User: The target is an MBL fold metallo-hydrolase from Flavobacterium: MQLKIDRLINPYKESNTYLLSIDDKSVVMIDLGNYPTDLLIQYLKKNNKQLVAVFLTHEHSDHCSGINELATFHDFDLYCSEACAINIENEKQNLSCYIQDIKPFKILQKKRKVYDGELIQLGDFTFEIMITPGHSPGGISIFVKNFVFTGDTILEKGKPYLAFPHSNKSDYLNSITKLLNRIQNETILPGHGDDFQMTDSIRKKLKLTPEH

The starting minibinder is: MDEEIEEVLEELRKIDPNDKDMRAMLYAKIVELIKQRGASKEEVRVVVRELRKIQKKRGWDEAELKEHGLDIN

Predicted starting complex, target first:
């Protein structure tokens, strides 16, 4: 069964939102920034798709700021790590309090907490969860089929920002080690930018330059 | 100066000078690191002096440092 993935680019910081068609009627979303809610609803309606779940790769505002508005139109299970579940309820932890042109927000809806190594069946697909903190305390990476959604833990052009509040360099280095040991031939779907392959060049950069 | 604090100062030197959101987050990280390290008043003064140099060079309002509790002389 081939997985159909659509990418939407959120205007704020050009973060990625992914829409995964898990069967003929159902969609799973990964992250949601400030992509216009009316356009997202229109896309789902036009394609006769029901949103059943949202995963958050991490708690930063550019990856979760659209959840509250979307939840006024759709019911869905909200999957995230335990740390992310706590942190999206806090404006300082989700970094919304530092953004000039928005009202700081809290995401208080029920969360389905995910755990390291957990296998979650949604539609025809198995989602494998890896807890990968560092860029933020609530970071996860999600393996499904030949894809891995890495959030901001692995980006093609460089290392993620470890200069934001609540980041942790030691956690990041441990998470990169876990990912490098697990990723084989998966296509990497990052939190920003285009999808890419884990090349030997990228592996060397991740091993040799722990932070810059 | 602390290595991680210096790394954040270097980011402040490189970010888009008009990106107020990134700037606010980087100041918040500096405050976090100062607390975590238990930095002395003298160590904080060194950091604040560097922050003032960056703000002057990049044309930013020094009052921002007060907003983040970084106004020690």
């Amino acid at each position: 069964m081939q997985l159909k993935i659509d990418r939407l680019i959120n205007p704020y910081k050009e973060s990625n939102t992914y829409l995964l068609s898990i069967d003929d009627k159902s969609v799973v979303m990964i992250d949601l920034g400030n992509y216009p809610t009316d356009l997202l609803i229109q896309y789902l309606k036009k394609n006769n798709k029901q949103l059943v779940a949202v995963f958050l790769t991490h708690e930063h505002s550019d990856h979760c700021s659209g959840i509250n508005e979307l939840a006024t139109f759709h019911d869905f299970d909200l999957y995230c790590s335990e740390a992310c579940a706590i942190n999206i309820e806090n404006e300082k932890q989700n970094l919304s309090c530092y953004i000039q042109d928005i009202k700081p927000f809290k995401i208080l809806q029920k969360k389905r907490k995910v755990y390291d190594g957990e296998l979650i069946q949604l539609g025809d697909f198995t989602f494998e969860i890896m807890i990968t903190p560092g860029h933020s305390p609530g970071g996860i990476s999600i393996f499904v089929k030949n894809f891995v959604f890495t959030g901001d833990t692995i980006l093609e052009k460089g290392k993620p920002y470890l200069a934001f509040p609540h980041s942790n360099k030691s956690d990041y280095l441990n998470s990169i080690t876990k990912l490098l040991n697990r990723i084989q031939n998966e296509t990497i779907l990052p939190g920003h930018g285009d999808d890419f392959q884990m090349t030997d060049s990228i592996r060397k950069k991740l091993k040799l330059t722990p932070e810059h | 100066m602390d290595e991680e604090i210096e790394e954040v100062l270097e980011e402040l030197r490189k970010i888009d000078p008009n990106d107020k959101d990134m700037r606010a987050m980087l100041y918040a990280k500096i405050v976090e690191l100062i607390k975590q390290r238990g930095a002395s008043k003298e160590e904080v003064r060194v950091v604040v002096r560097e922050l003032r140099k960056i703000q002057k060079k990049r044309g930013w309002d020094e009052a921002e440092l007060k907003e983040h509790g970084l106004d020690i002389n």

Where do they meet?

Advisor: The binder's first two helices lie against mostly loop residues of the target: Tyr12 and Lys13, a patch around Tyr98, and the stretch from Tyr161 to Ser167. All structures and effects described here are computed, not measured in an experiment.

User: What does isoleucine in place of the binder's Glu32 do?

Advisor: Computed binding goes down sharply. This helix 2 glutamate rests against target Pro165 and hydrogen-bonds to the His166 backbone. Isoleucine cannot make that bond and only grazes target Lys13 in an altered pose.

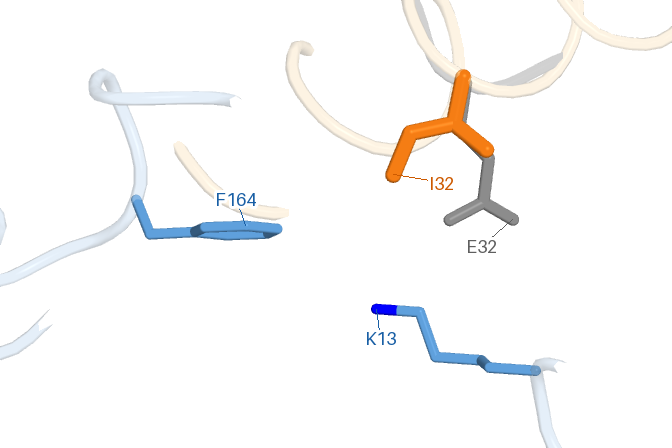
Isoleucine (orange) in place of Glu32 (gray, overlaid on the new pose), with target Lys13 and Phe164 (blue). In every panel, a dashed line is a polar contact in that particular model; the description keeps to bonds found in a majority of the models.

User: And glutamine in place of Glu11, in helix 1?

Advisor: Predicted affinity is much lower. Glutamate hydrogen-bonds to target Tyr161, whereas glutamine finds no lasting partner and the binder shifts. Their shapes are similar, so charge may matter.

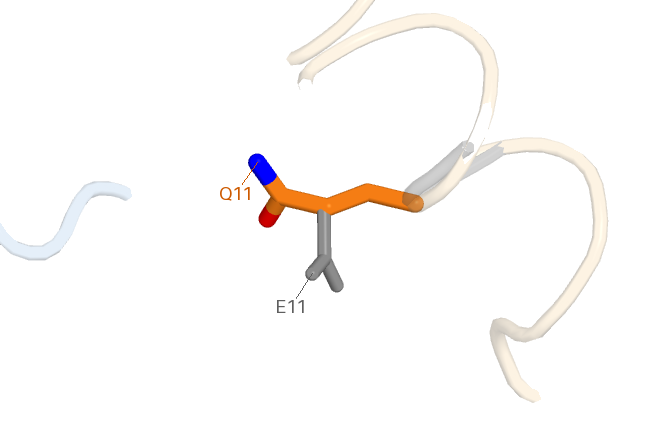
Glutamine in place of Glu11, with the old binder overlaid on the new pose.

User: What about glutamine in place of Asp19, with valine in place of Ala24?

Advisor: The pair is predicted to be harmful. Valine leans more closely on target Tyr98, but the binder's loop loses its salt bridge to target Lys13, and binder Asp21 lets go of target Ile99 and Gln100. Neither change can be blamed separately.

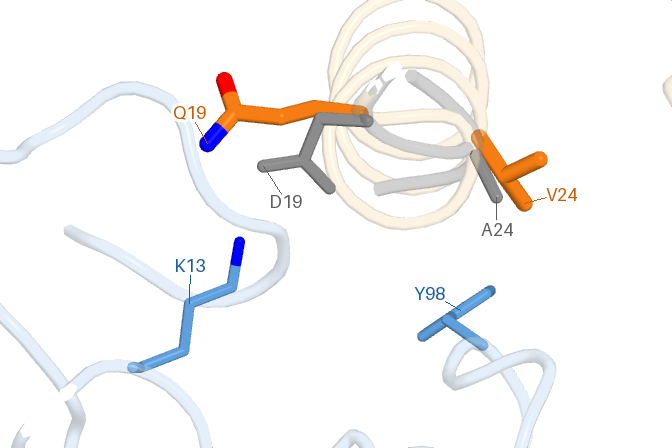
Glutamine in place of Asp19 and valine in place of Ala24, with target Lys13 and Tyr98.

User: Leucine in place of Met25, plus asparagine in place of Lys29?

Advisor: Computed binding falls steeply. Leucine keeps methionine's hydrophobic partners in the middle of helix 2. Asparagine bonds to the backbone of target Ala163 and Phe164 but loses lysine's bonds to target Ser167, perhaps because it is too short.

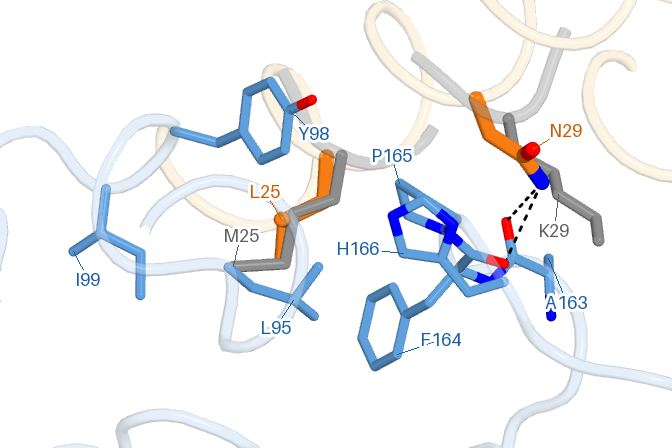
Leucine in place of Met25 and asparagine in place of Lys29, with target Tyr98, Ala163 and Phe164.

User: How does valine in place of Asp21 fare?

Advisor: It is predicted to be very harmful. Aspartate, early in helix 2, hydrogen-bonds to target Tyr12 and the Gln100 backbone. Valine offers only nonpolar contact there, and the neighboring salt bridge to target Lys13 also disappears.

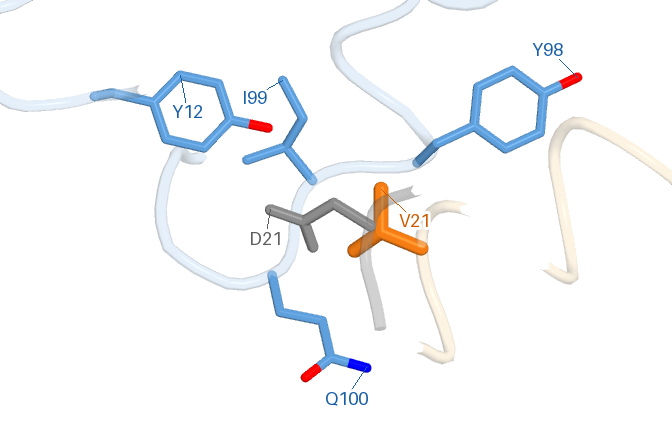
Valine in place of Asp21, with target Tyr12, Ile99 and Gln100.

User: Tryptophan in place of Glu11, together with glutamine in place of Asp21?

Advisor: Predicted affinity is far lower. The acids that bond to target Tyr161 and Tyr12 are both gone, but this mutant cannot be placed reliably, so its contacts are unknown.

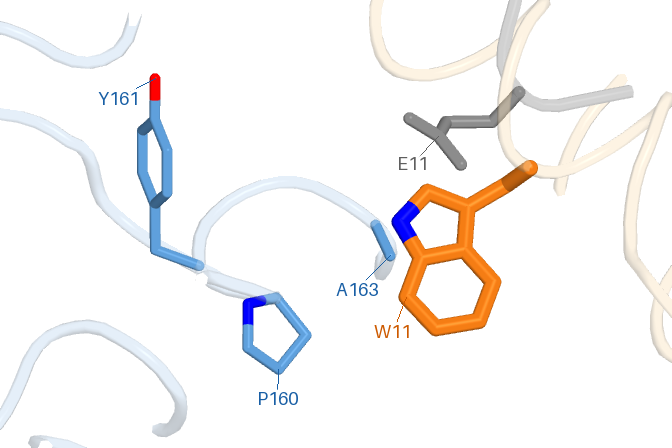
Tryptophan in place of Glu11, with target Pro160, Tyr161 and Ala163.

User: What happens with leucine in place of Glu7?

Advisor: Computed binding goes down a long way. Leucine holds no stable contact, and the pose changes. This helix 1 glutamate only brushes target Lys169, so the contacts hardly explain the loss.

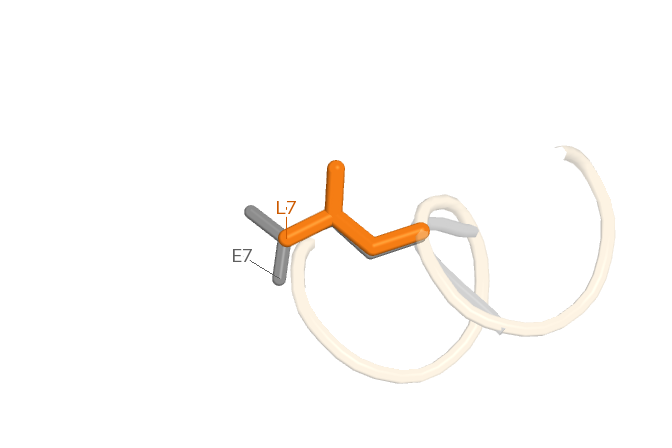
Leucine in place of Glu7, with the old binder overlaid on the new pose.

User: Isoleucine in place of Val8, and arginine in place of Lys20?

Advisor: Predicted affinity is about the same, and the running best remains the starting design. Both changes conserve chemistry and contacts: isoleucine still meets target Ala163, and arginine still lies against target Gln100.

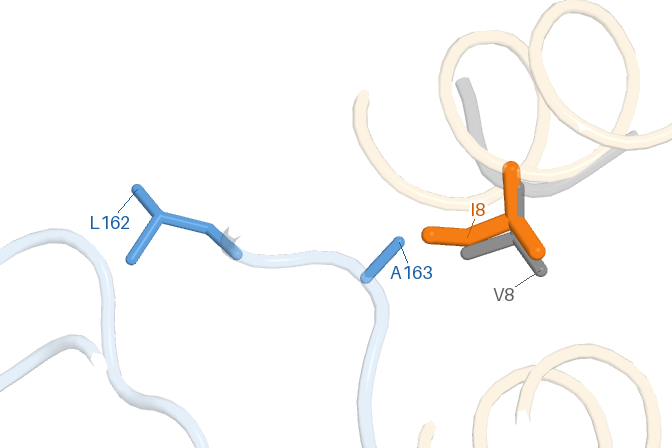
Isoleucine in place of Val8, with target Leu162 and Ala163.

User: And tyrosine in place of Asp21, with leucine in place of Met22?

Advisor: This mutant has much lower predicted affinity. Tyrosine touches target Tyr98, Ile99 and Gln100 without aspartate's hydrogen bonds, and the salt bridge to target Lys13 goes. Branched leucine scarcely reaches target Tyr161 and Phe164, where methionine fits snugly. Either change could contribute.

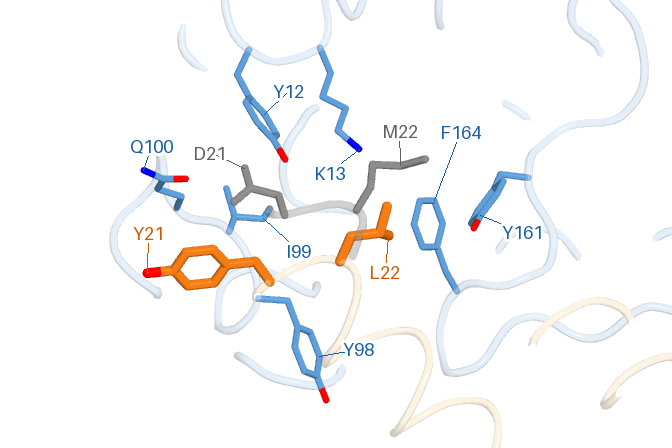
Tyrosine in place of Asp21 and leucine in place of Met22, with target Tyr12, Gln100, Tyr161 and Phe164.

User: Isoleucine in place of Glu11, along with lysine in place of Met25?

Advisor: Together they are predicted to be very harmful. No dependable pose emerges, so any explanation is an inference. Isoleucine cannot supply glutamate's hydrogen bond to target Tyr161, and lysine would bring a charge into the hydrophobic patch of target Leu95, Tyr98 and Phe164.

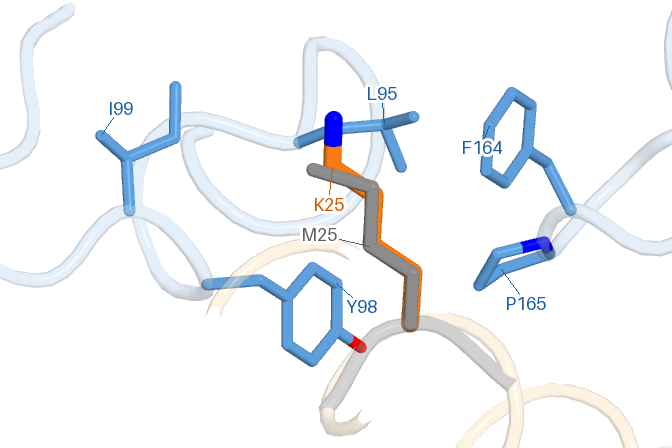
Lysine in place of Met25, overlaid on the earlier pose, with target Leu95, Tyr98 and Phe164.

User: What about phenylalanine in place of Leu26, in helix 2?

Advisor: Computed binding drops sharply. Leucine touches target Ala163, and the ring adds Tyr161 and Phe164. However, binder Lys29 loses a hydrogen bond to target Ser167, so the bulk may disturb that lysine.

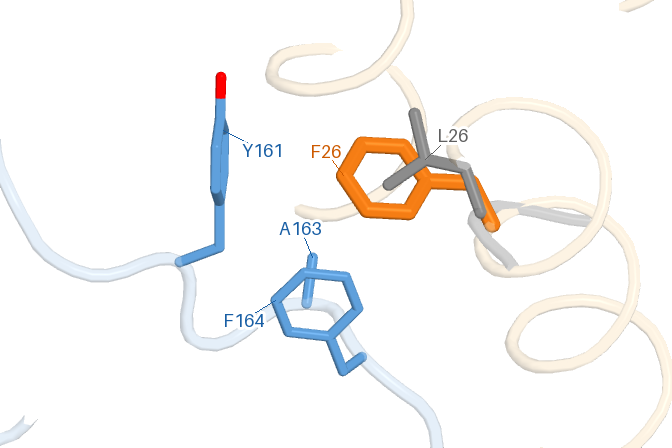
Phenylalanine in place of Leu26, with target Tyr161, Ala163 and Phe164.

User: Glutamine in place of both Lys20 and Lys29?

Advisor: Predicted affinity is far lower. Binder Gln20 hydrogen-bonds to target Gln100, which lysine merely rests against. Binder Gln29 still lies along target Ala163 to Pro165 but lacks the bonds to Ser167, and binder Glu32 loses its bond to target His166. The two effects cannot be separated.

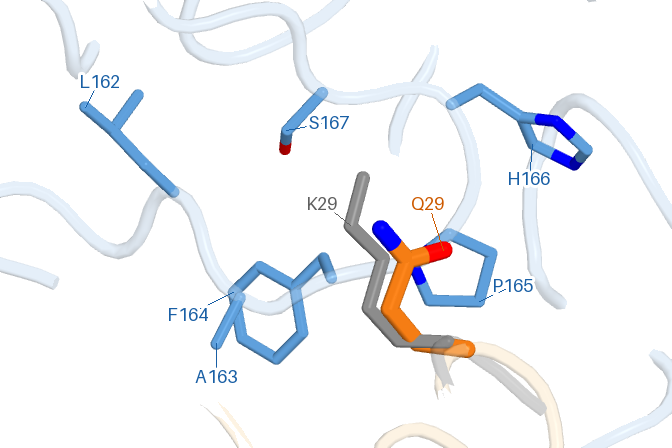
Glutamine in place of Lys29, with target Leu162 to Ser167.

User: And tyrosine in place of Lys29?

Advisor: Computed binding goes down steeply. The ring keeps lysine's contacts with target Ala163, Phe164 and Pro165, but neither hydrogen bond to Ser167. Filling the space is apparently not enough.

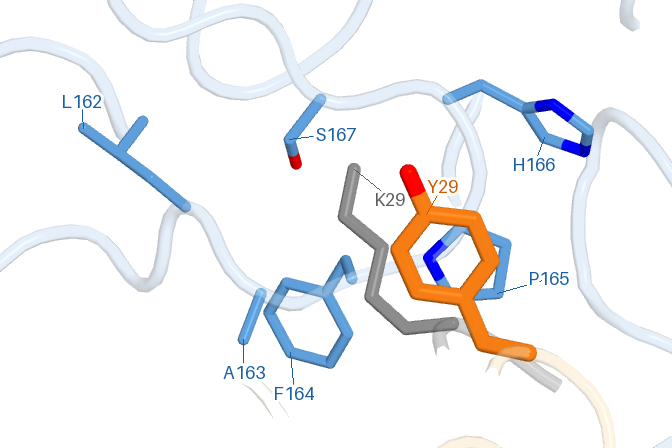
Tyrosine in place of Lys29, with target Leu162 to Ser167.

User: And arginine in place of Lys29?

Advisor: Computed binding goes up, and this mutant becomes the running best. Arginine keeps lysine's positive charge and its bond to the target Ser167 backbone, adding bonds to the backbone of Leu162 and Phe164. Its long reach and multiple donors probably suit this loop's carbonyl oxygens. Binder Glu32 also gains a bond to target His166, and binder Glu4 meets target Lys169.

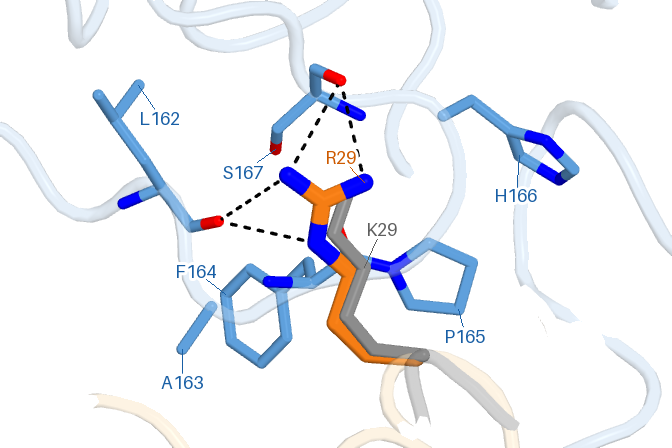
Arginine in place of Lys29, with target Leu162 to Ser167.

User: With Arg29 kept, what does tyrosine in place of Met22 do?

Advisor: It is predicted to be very harmful. Methionine nestles against target Tyr161 and Phe164, whereas tyrosine meets target Tyr98 in a different pose. The rigid ring may not fit where the flexible chain does.

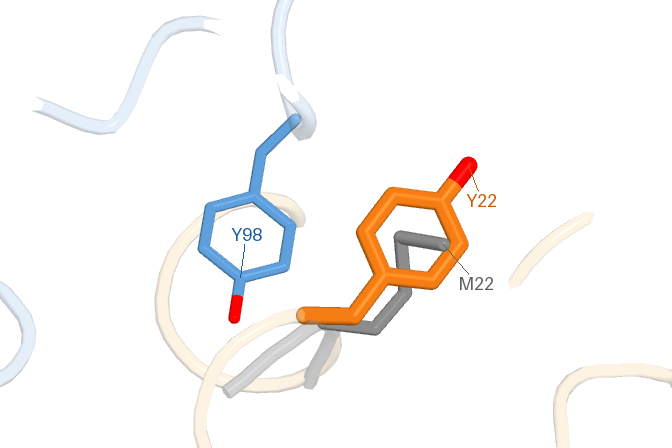
Tyrosine in place of Met22, with target Tyr98 and the old binder overlaid on the new pose.

User: Tyrosine in place of Glu7, with phenylalanine in place of Leu26?

Advisor: Predicted affinity is higher, and both changes join Arg29 in the running best. Glutamate only skims target Lys169 and Pro210, while tyrosine lies against target Leu162, Ala163 and His212 and hydrogen-bonds to the Leu162 backbone. Phenylalanine again adds contact with target Tyr161 and Phe164. Binder Arg29 trades its bond to target Phe164 for another to Ser167, and binder Glu11 loses its bond to target Tyr161. Since phenylalanine alone is predicted to harm the starting design, its effect may depend on Arg29 or Tyr7, or the tyrosine may outweigh its cost.

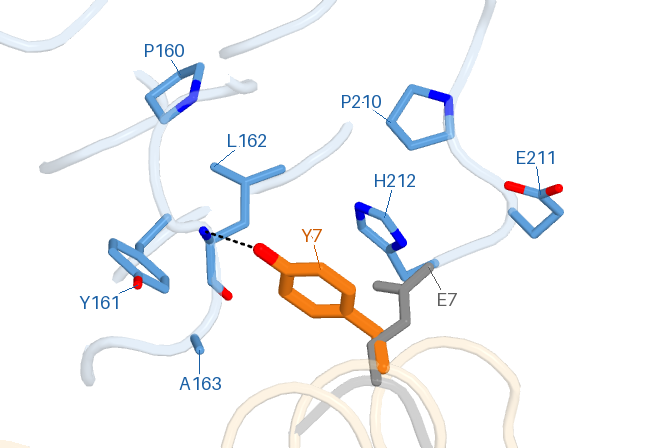
Tyrosine in place of Glu7, with target Leu162, Ala163 and His212.

User: What about asparagine in place of Met25?

Advisor: Computed binding falls far below that of the running best. Methionine sits among target Leu95, Tyr98, Ile99 and Phe164. Short, polar asparagine probably suits that hydrophobic patch poorly, though its pose is too uncertain to confirm this.

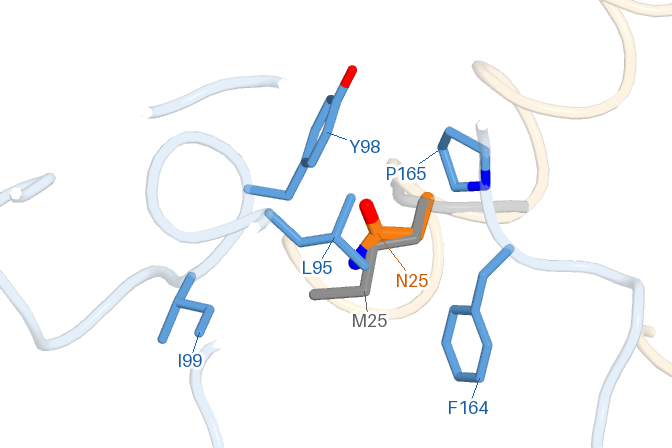
Asparagine in place of Met25, overlaid on the earlier pose, with target Leu95, Tyr98, Ile99 and Phe164.

User: Which design is best overall, and what does this target want?

Advisor: The highest predicted affinity belongs to the design with Tyr7, Phe26 and Arg29, whose interface is modelled with confidence: MDEEIEYVLEELRKIDPNDKDMRAMFYARIVELIKQRGASKEEVRVVVRELRKIQKKRGWDEAELKEHGLDIN

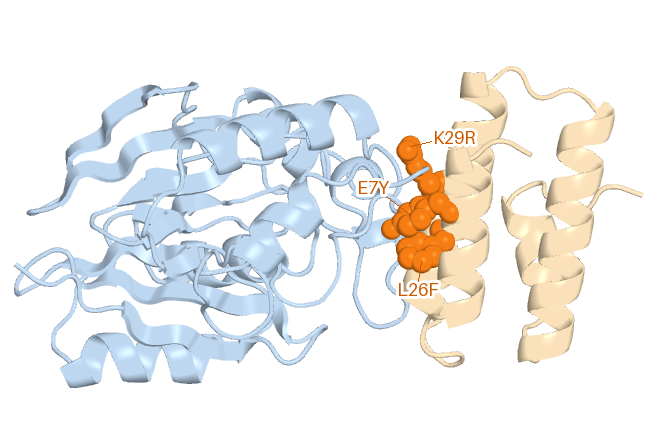
The final complex, with the target pale blue, the binder pale orange, and binder Tyr7, Phe26 and Arg29 as orange spheres.

The predictions favor a hydrophobic center with polar anchors around it. On the binder, that means flexible methionines at 22 and 25 against target Phe164 and its neighbors, and a long, positive donor at 29, preferably arginine, reaching target Ser167. They favor acids at binder 19, 21 and 32, facing target Lys13, Tyr12 and His166 respectively, and keeping binder Glu11. Tyrosine at 7 and phenylalanine at 26 are favored as a pair alongside Arg29, while 8 and 20 tolerate conservative changes made together.

They disfavor trading the anchors' hydrogen bonds for nonpolar contact, putting polar side chains at 25, and using tyrosine at 22, leucine at 7 or phenylalanine at 26 on its own.